# Supplementary Note: Sequence Changes in an Antibody Fv Modelled Against a Prochlorococcus Helix-Turn-Helix Protein

The antibody Fv covered a mostly helical surface of the target, a helix-turn-helix domain protein from Prochlorococcus, together with neighbouring loops. This surface combined a nonpolar patch, exposed glutamates and a cluster of arginines. Both the structures and the binding outcomes described here were computed from models of the complex, not measured, so whether any design really binds is unknown.

Residues are numbered sequentially along each chain. HC and LC denote the antibody heavy and light chains.

Target sequence: MPEAVASELLAMKPSTLRCMRRERRLRPGIDWIYSTGGKHSSVLYNVPSIIELLVQRTIEATQKEDAQREARLKNKQEKVETYEEGEA

Starting Fv, HC and LC: VH: QVQLQQSGPGLVKPSQTLSLTCGISGDSDSGSIIYWNWLRQSPSRGLEWLGRTTYYGIWWNDYAVSMKSRITINPDTSRNQFSLQLNSVTPEDTAVYYCARTSVSIGKVRLPYFDVWGRGTLVTVSS VL: QSVLTQPPSASGTPGQRVTISCSGSSSNIGSSFVNWYQQVPGKPPKLLIYYNNKRASGVSDRFSGSKSGTSASLAISGLQSEDEADYYCEARERSTNGFVFGGGTKLTVL

This is the structural model for those sequences.
Amino acid sequence: MPEAVASELLAMKPSTLRCMRRERRLRPGIDWIYSTGGKHSSVLYNVPSIIELLVQRTIEATQKEDAQREARLKNKQEKVETYEEGEA
Amino acid sequence: QVQLQQSGPGLVKPSQTLSLTCGISGDSDSGSIIYWNWLRQSPSRGLEWLGRTTYYGIWWNDYAVSMKSRITINPDTSRNQFSLQLNSVTPEDTAVYYCARTSVSIGKVRLPYFDVWGRGTLVTVSS
Amino acid sequence: QSVLTQPPSASGTPGQRVTISCSGSSSNIGSSFVNWYQQVPGKPPKLLIYYNNKRASGVSDRFSGSKSGTSASLAISGLQSEDEADYYCEARERSTNGFVFGGGTKLTVL
Repeated sequence: MPEAVASELLAMKPSTLRCMRRERRLRPGIDWIYSTGGKHSSVLYNVPSIIELLVQRTIEATQKEDAQREARLKNKQEKVETYEEGEA
Repeated sequence: QVQLQQSGPGLVKPSQTLSLTCGISGDSDSGSIIYWNWLRQSPSRGLEWLGRTTYYGIWWNDYAVSMKSRITINPDTSRNQFSLQLNSVTPEDTAVYYCARTSVSIGKVRLPYFDVWGRGTLVTVSS
Repeated sequence: QSVLTQPPSASGTPGQRVTISCSGSSSNIGSSFVNWYQQVPGKPPKLLIYYNNKRASGVSDRFSGSKSGTSASLAISGLQSEDEADYYCEARERSTNGFVFGGGTKLTVL
């Protein structure tokens, strides 16, 4: 799909999508191609492929944040358990 | 509940085209991108993903690199089914063939895994 | 030849803990989530574990998964006779966006 249509389907600015492509955050030949095989041609985007990639990155980031939060809460709980003995 | 029902011939001669069909029944999640996949399983190669098709604005096809030259997956929305065609088969293509569903959802933050499988179809390639 | 490497077999006695390894590369296991499937003879595979360590609906908490670097592991605790099956790991290949599987591990409950 062309950049304008792809950016609408992805709910992002065309410039954001273009920046991701130029920064190699999208995979050439998988997430996008040149329409006529050369860099001077327009870019066509594989919207479902890009959605998969974005969802994967979201889950990875969320899991990292949850693990860091869990580690902090566990350290806090272990200090409380050492200080306050017994179940109520 | 999505169900997948496979059909097609169990014997194909070498150099001919293997053709299978997978019927789809039950309701789909309208908020997800649904992929219709073909896989196969043999003692020598194990489980192999062959390709998939999905509708999102237009129909999209993804094929395993090893299969791209020989494979076609076609949706048939009027019959609520999708098909596999594998050209120029050899005895190495003998396997149990499966159709399977995956889905992707932004709203539910879901990545594809094969959550619904057909029962499998043994296809033997032999003279 | 499978892309991901699993031991061809594993065994244990009832009540024991068994682990099944899955080895890949930075372009598949290192770059994606690992899923695990159970296959009882004569039936299609069934999802057990997704996103490395999350159990599918209806799957016993005796099953757990983990991933480290380019390797993943499925653990089965409190082994039962009904766990006797083939187990497959699966990942995405970043360079092709395809799905790749391990060769499968036949678990025998002694």

In the starting model, HC Ile33, Tyr56, Trp60 and Ile106 covered target Met1, Leu9, Val47, Pro48 and Ile51. HC Arg52 and LC Arg92 formed salt bridges with target Glu52. LC Phe33 lay against the helix at target Gln56, Ile59, Glu60 and Gln63, while LC Arg94 and Asn97 met target Arg27. This design was the first incumbent. Each mutant was compared with the incumbent of its time.

## 1. CDR-H2, CDR-H3 and CDR-L1

Engineered into the incumbent, the HC Thr54→Arg + HC Pro112→Asn + LC Phe33→Arg mutations were predicted to loosen binding to the target by a large margin, and the incumbent was kept. HC Thr54 had only grazed target Pro48, HC Pro112 had touched target Glu52, and LC Phe33 had covered target Gln56, Ile59, Glu60 and Gln63. The mutant's modelled placement was too uncertain to read new contacts. Placing a charged arginine where an aromatic ring had met Ile59 may have contributed, but the three mutations were not separated.

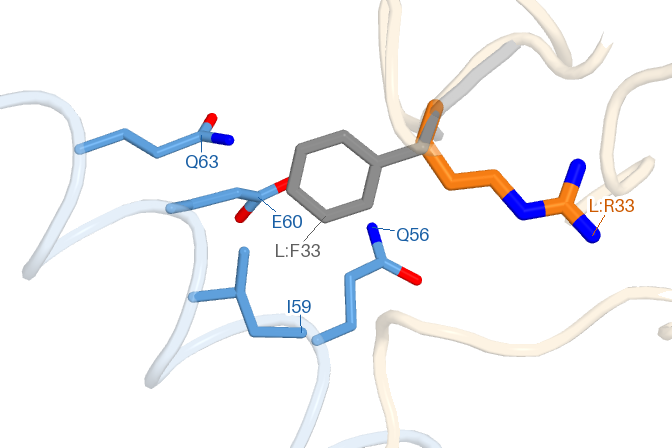
LC Phe33→Arg near target Gln56, Ile59, Glu60 and Gln63, laid onto the earlier pose; old side chain gray, new one orange, target residues blue. Here and below, any dashes link polar atoms that lie close in one sampled model; a bond that most other predictions lack is treated as absent in the text.

## 2. CDR-H3, CDR-L1 and CDR-L3

With HC Arg110→Asn + LC Ser32→Thr + LC Arg94→Asp made, binding to the target was likely to be comparable, and the incumbent stayed. HC residue 110 and LC residue 32 remained peripheral, near target Val55 and Gln56 respectively. LC Arg94 had lain against target Arg27, and Asp94 formed a salt bridge with it. LC Asn97, however, lost its hydrogen bond to the same arginine, which may have offset the benefit of opposite charges.

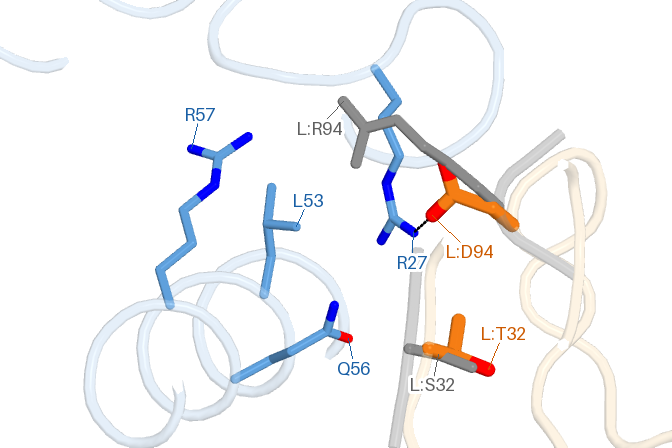
LC Arg94→Asp and Ser32→Thr near target Arg27, Leu53, Gln56 and Arg57.

## 3. CDR-H2, CDR-L2 and CDR-L3

For the HC Tyr56→Asp + LC Tyr51→Arg + LC Arg92→Ser variant, the predicted binding affinity held steady, and the incumbent was retained. The modelled binder shifted on the target. HC Tyr56 had covered target Leu9, Val47 and Ile51; Asp56 instead met Met1 and Pro48 and hydrogen-bonded to the backbone of Val47. LC Arg51 lost the contact with target Ile59, and LC Ser92 lost the salt bridge with Glu52. New HC Trp60 contacts with target Trp32 and Ile33 may have compensated in the shifted pose.

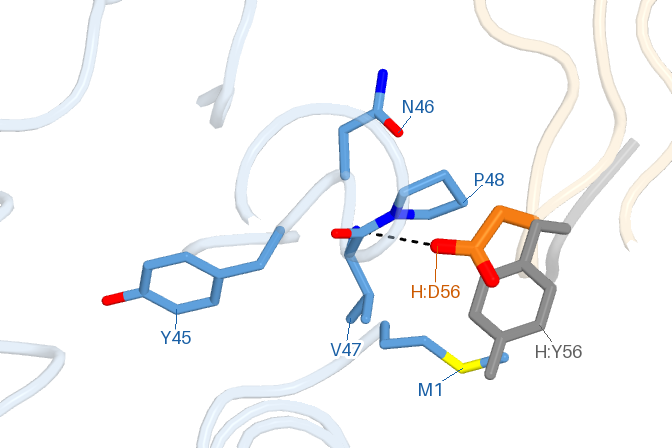
HC Tyr56→Asp near target Met1, Tyr45, Asn46, Val47 and Pro48, with the old binder laid onto the new pose.

## 4. Three positions in CDR-H2

Variant HC Arg52→Tyr + HC Tyr56→Met + HC Trp60→Val was annotated as affinity-lowering by prediction, and the incumbent remained. HC Arg52 had formed a salt bridge with target Glu52, Tyr56 had covered Leu9, Val47 and Ile51, and Trp60 had covered Met1, Asn46 and Pro48. No reliable replacement contacts could be assigned. Tyrosine at position 52 could not supply the lost positive charge, a plausible but unisolated reason for the decline.

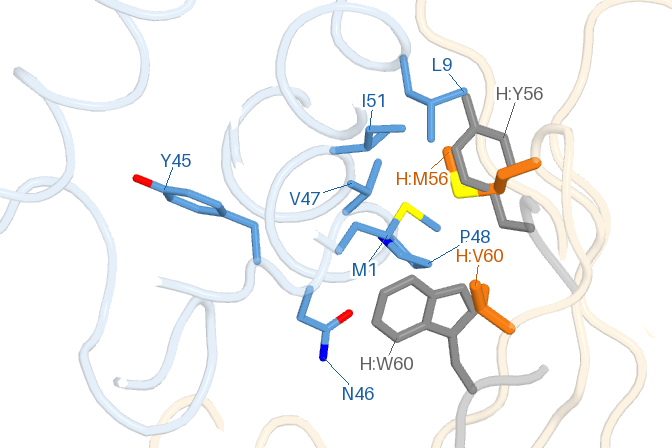
HC Tyr56→Met and Trp60→Val near target Met1, Leu9, Val47, Pro48 and Ile51.

## 5. CDR-H2 and CDR-H3

Engineered into the incumbent, the HC Arg52→Ile + HC Gly57→Ala + HC Ser105→Asp mutations were predicted to loosen binding to the target greatly, so none was carried forward. Arg52 had been paired with target Glu52, while Gly57 and Ser105 had only brushed Met1 and Val55. The new arrangement was not modelled with confidence. Isoleucine could not retain the charge pairing, which may explain part of the loss.

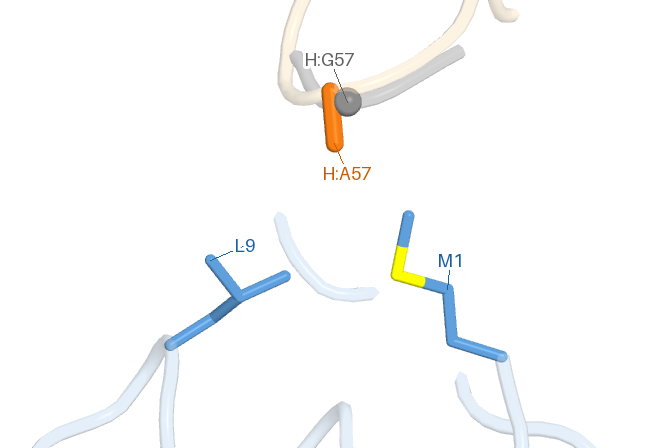
HC Gly57→Ala near target Met1 and Leu9, laid onto the earlier pose.

## 6. CDR-H2 and CDR-H3

With HC Tyr56→Gly + HC Trp60→Leu + HC Ser105→Asn made, binding to the target was likely to be poorer, and the incumbent stood. Tyr56 and Trp60 had spanned the nonpolar surface from target Met1 to Ile51, whereas Ser105 had been marginal near Val55. The altered interface could not be placed dependably. Glycine offers no side chain with which to replace tyrosine's contacts, so lost surface coverage was a possible cause.

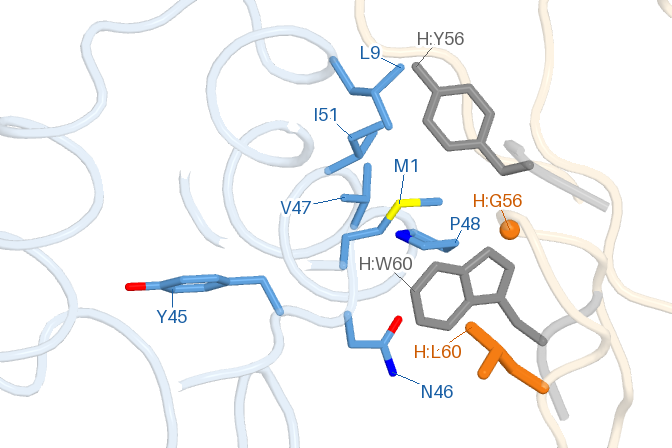
HC Trp60→Leu and Tyr56→Gly near target Met1, Leu9, Val47, Pro48 and Ile51.

## 7. CDR-H2, CDR-H3 and CDR-L1

For the HC Arg52→Ser + HC Leu111→Asn + LC Phe33→Asp variant, the predicted binding affinity declined sharply, leaving the incumbent unchanged. Arg52 had paired with target Glu52. HC Leu111 had lain against Glu52, Val55, Gln56 and Ile59, and LC Phe33 had covered the adjoining helix as far as Gln63. No trustworthy pose showed what followed. Losing a positive charge and two nonpolar side chains together probably suited this surface poorly, though their shares could not be divided.

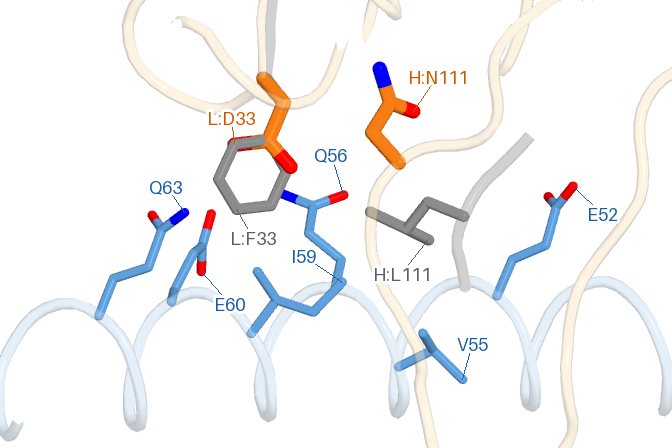
HC Leu111→Asn and LC Phe33→Asp near target Glu52, Val55, Gln56, Ile59, Glu60 and Gln63, laid onto the earlier pose.

## 8. CDR-H2, CDR-H3 and CDR-L3

Variant HC Tyr56→Asn + HC Pro112→Gln + LC Asn97→Phe was annotated as strongly affinity-lowering by prediction, and the incumbent was kept. Tyr56 had covered target Leu9, Val47 and Ile51, Pro112 had touched Glu52, and LC Asn97 had hydrogen-bonded to Arg27 while contacting Ile30. The model did not settle on a credible new arrangement. Phenylalanine's side chain could not preserve the asparagine's polar role, one possible contributor among three.

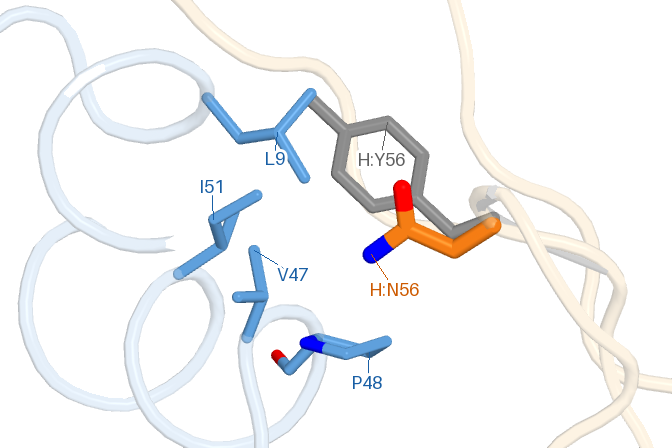
HC Tyr56→Asn near target Leu9, Val47, Pro48 and Ile51, laid onto the earlier pose.

## 9. CDR-H3 alone

Engineered into the incumbent, the single HC Ser105→Asn mutation was predicted to preserve binding to the target, and the incumbent was retained. Both side chains came only marginally close to target Val55, consistent with a small effect from exchanging one polar residue for another. This result also suggested that the loss in mutant 6 came mainly from Tyr56→Gly, Trp60→Leu or both.

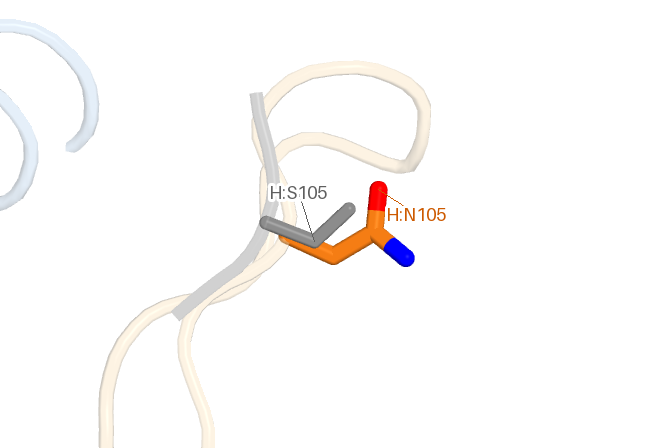
HC Ser105→Asn, with no target residue close enough to be drawn.

## 10. CDR-H3, CDR-L1 and CDR-L3

With HC Val104→Lys + LC Ser31→Gly + LC Arg92→Met made, binding to the target was likely to be much poorer, and the incumbent remained. Val104 had met target Glu52, LC Ser31 had hydrogen-bonded to Gln56 through its backbone, and LC Arg92 had paired with Glu52. The mutant's contacts could not be assigned with confidence. Methionine removed Arg92's charge, but the combined test could not show whether this was decisive.

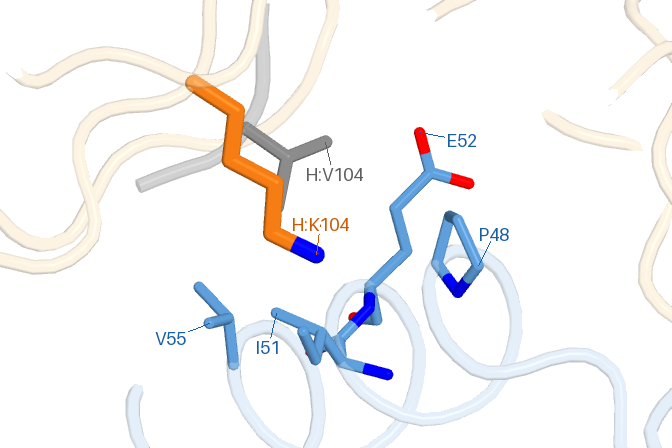
HC Val104→Lys near target Pro48, Ile51, Glu52 and Val55.

## 11. CDR-H1, CDR-H3 and CDR-L3

For the HC Tyr35→Lys + HC Leu111→Phe + LC Arg92→Leu variant, the predicted binding affinity declined by a large margin, and the incumbent stayed in place. Tyr35 had contacted target Glu52, Leu111 had spanned Glu52 to Ile59, and LC Arg92 had formed a salt bridge with Glu52. No secure new pose emerged. Phenylalanine kept position 111 nonpolar, so polarity there could not account for the result; its greater bulk may have fitted poorly.

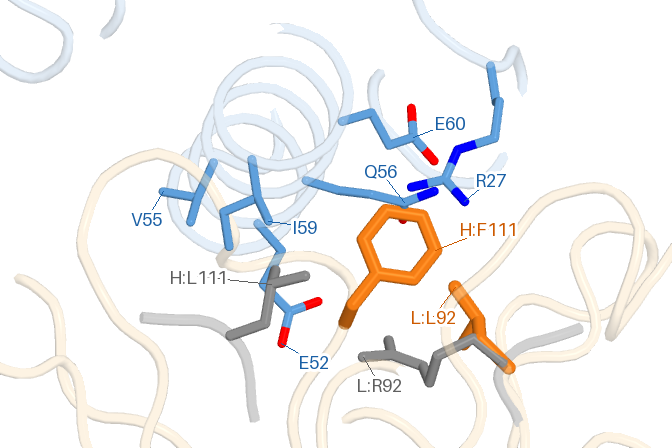
HC Leu111→Phe and LC Arg92→Leu near target Arg27, Glu52, Val55, Gln56, Ile59 and Glu60, laid onto the earlier pose.

## 12. CDR-H3 alone

Variant HC Pro112→Asn was annotated as affinity-enhancing by prediction, and it became the new incumbent. Pro112 had touched target Glu52, whereas Asn112 made no steady contact. HC Val104 gained contact with Val55, but Tyr56, Val109 and Leu111 each lost one. The contacts therefore did not explain the gain. Because this mutation was tested alone, it also suggested that the loss in mutant 1 arose from its other mutations.

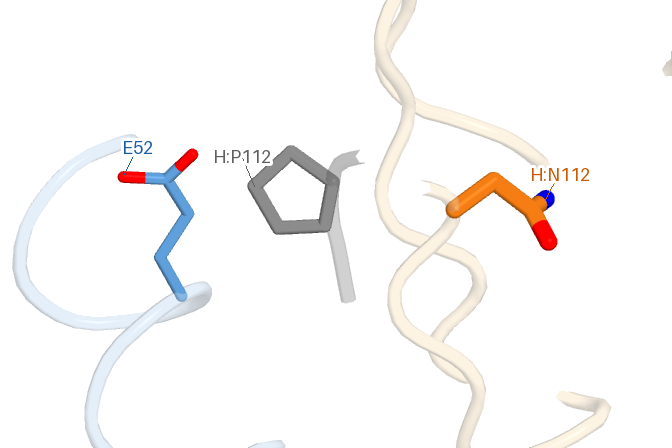
HC Pro112→Asn near target Glu52.

## 13. CDR-H2, CDR-H3 and CDR-L3

Engineered into the incumbent, the HC Trp60→Met + HC Ser105→Phe + LC Arg92→Tyr mutations were predicted to loosen binding to the target greatly, so the Asn112 design stayed. Trp60 had covered target Met1, Asn46 and Pro48, Ser105 had grazed Val55, and LC Arg92 had paired with Glu52. The resulting pose was too unsure to interpret. Tyrosine's inability to replace the positive charge at LC position 92 was one possible reason.

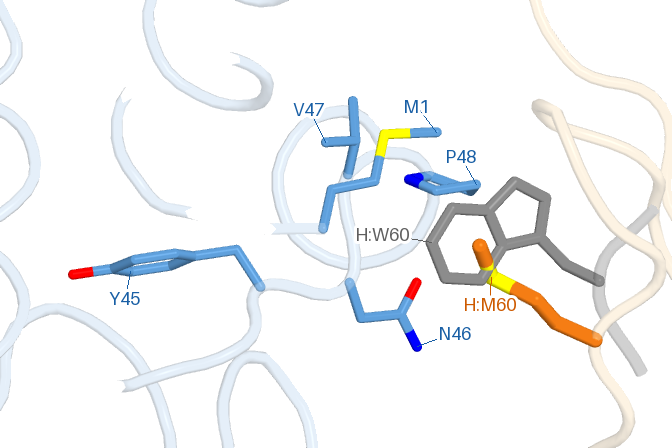
HC Trp60→Met near target Met1, Tyr45, Asn46, Val47 and Pro48.

## 14. CDR-H1, CDR-H3 and CDR-L1

With HC Tyr35→Trp + HC Ser105→Ala + LC Phe33→Tyr made, binding to the target was likely to be poorer, and the incumbent was unchanged. Trp35 contacted target Pro48 and hydrogen-bonded to Glu52, while Ala105 lost the slight approach to Val55. LC Tyr33 kept Gln56 and Ile59 and added a hydrogen bond to Gln63, but lost Glu60. LC Asn97 also lost its hydrogen bond to Arg27. With gains and losses mixed, the contacts gave no clear explanation.

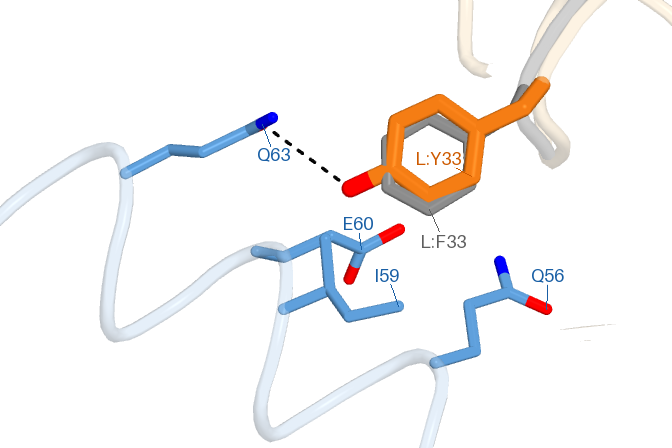
LC Phe33→Tyr near target Gln56, Ile59, Glu60 and Gln63.

## 15. CDR-H2, CDR-H3 and CDR-L3

For the HC Trp60→Met + HC Ser105→Asn + LC Arg94→Leu variant, the predicted binding affinity improved, and all three mutations joined Asn112 in the incumbent. Met60 kept only target Pro48 from tryptophan's contacts, and Asn105 stayed marginal near Val55. LC Arg94 had sat close to the like-charged Arg27 and Arg57; Leu94 hydrogen-bonded to Arg27 through its backbone. Relief of charge repulsion may have helped, although the mutations were not tested separately here.

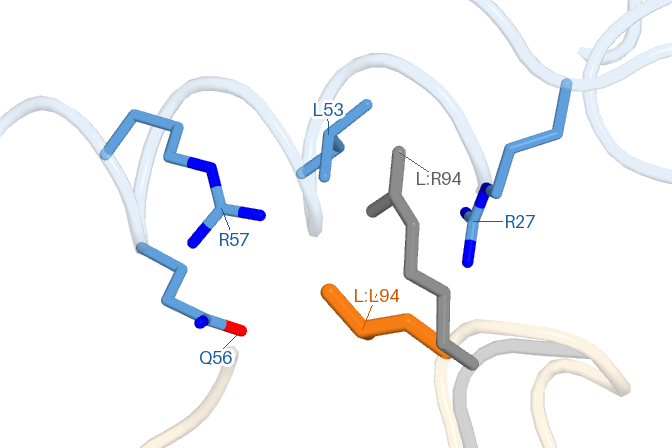
LC Arg94→Leu near target Arg27, Leu53, Gln56 and Arg57.

## 16. CDR-H1, CDR-H3 and CDR-L3

Variant HC Tyr35→Phe + HC Ile106→Leu + LC Leu94→Tyr was annotated as affinity-enhancing by prediction, and all three mutations entered the incumbent. Phe35 contacted target Pro48 as well as Glu52, while Leu106 kept Ile51 but lost Val55. LC Tyr94 retained the backbone hydrogen bond to Arg27, lay against that residue and added a hydrogen bond to Arg57. Tyrosine's aromatic, polar side chain plausibly suited the arginine cluster, but the gain belonged to the combination.

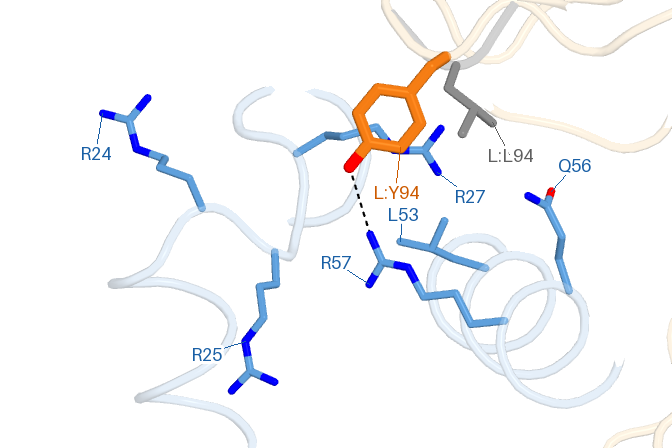
LC Leu94→Tyr near target Arg24, Arg25, Arg27, Leu53, Gln56 and Arg57.

## The overall best design

The last incumbent was the best design overall, with predicted binding far better than the start. It carried HC Tyr35→Phe, Trp60→Met, Ser105→Asn, Ile106→Leu and Pro112→Asn, plus LC Arg94→Tyr. Its modelled interface was only moderately certain.

Best Fv, HC and LC: VH: QVQLQQSGPGLVKPSQTLSLTCGISGDSDSGSIIFWNWLRQSPSRGLEWLGRTTYYGIWMNDYAVSMKSRITINPDTSRNQFSLQLNSVTPEDTAVYYCARTSVNLGKVRLNYFDVWGRGTLVTVSS VL: QSVLTQPPSASGTPGQRVTISCSGSSSNIGSSFVNWYQQVPGKPPKLLIYYNNKRASGVSDRFSGSKSGTSASLAISGLQSEDEADYYCEAREYSTNGFVFGGGTKLTVL

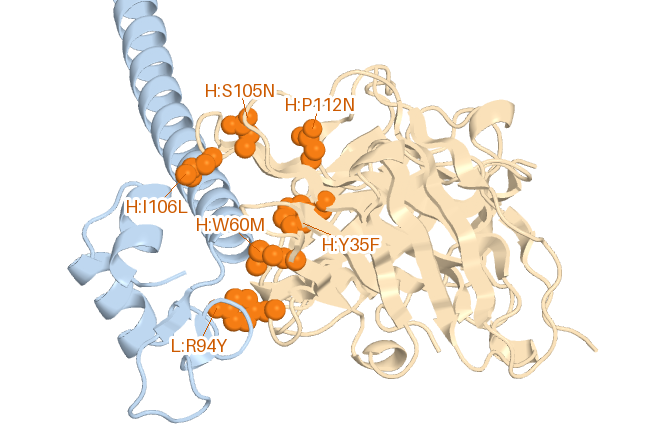
The whole final complex, with the target pale blue, the binder pale orange and side chains that differ from the start shown as orange spheres.

## What this target wants from a binder

The predictions favored nonpolar HC side chains over target Pro48, Ile51 and Val55: Ile33, Phe35, Val104, Leu106 and Leu111 in the best design. Lysine at 35 or 104, and asparagine or phenylalanine at 111, appeared only in losing combinations. HC position 60 tolerated methionine in one improved design, but valine and leucine occurred in weaker ones. Tyrosine was the safest choice at HC position 56, although aspartate held steady in a shifted pose.

Target Glu52 favored positive charge nearby. Every combination replacing HC Arg52 was predicted to be worse. LC Arg92 was also best kept, with more doubt, since serine appeared in one comparable mutant. LC Phe33 suited the helix around Ile59; arginine, aspartate and tyrosine all accompanied losses.

Near target Arg27 and Arg57, the predictions favored an uncharged residue at LC position 94, with tyrosine in the best design, while aspartate was merely neutral. LC Asn97 was best retained, since its only replacement came with a large loss. Asparagine at HC position 112 had the clearest support, having improved the prediction alone, though its contacts did not show why. Asparagine at HC position 105 was neutral alone. Most other lessons rest on combined mutations and remain tentative.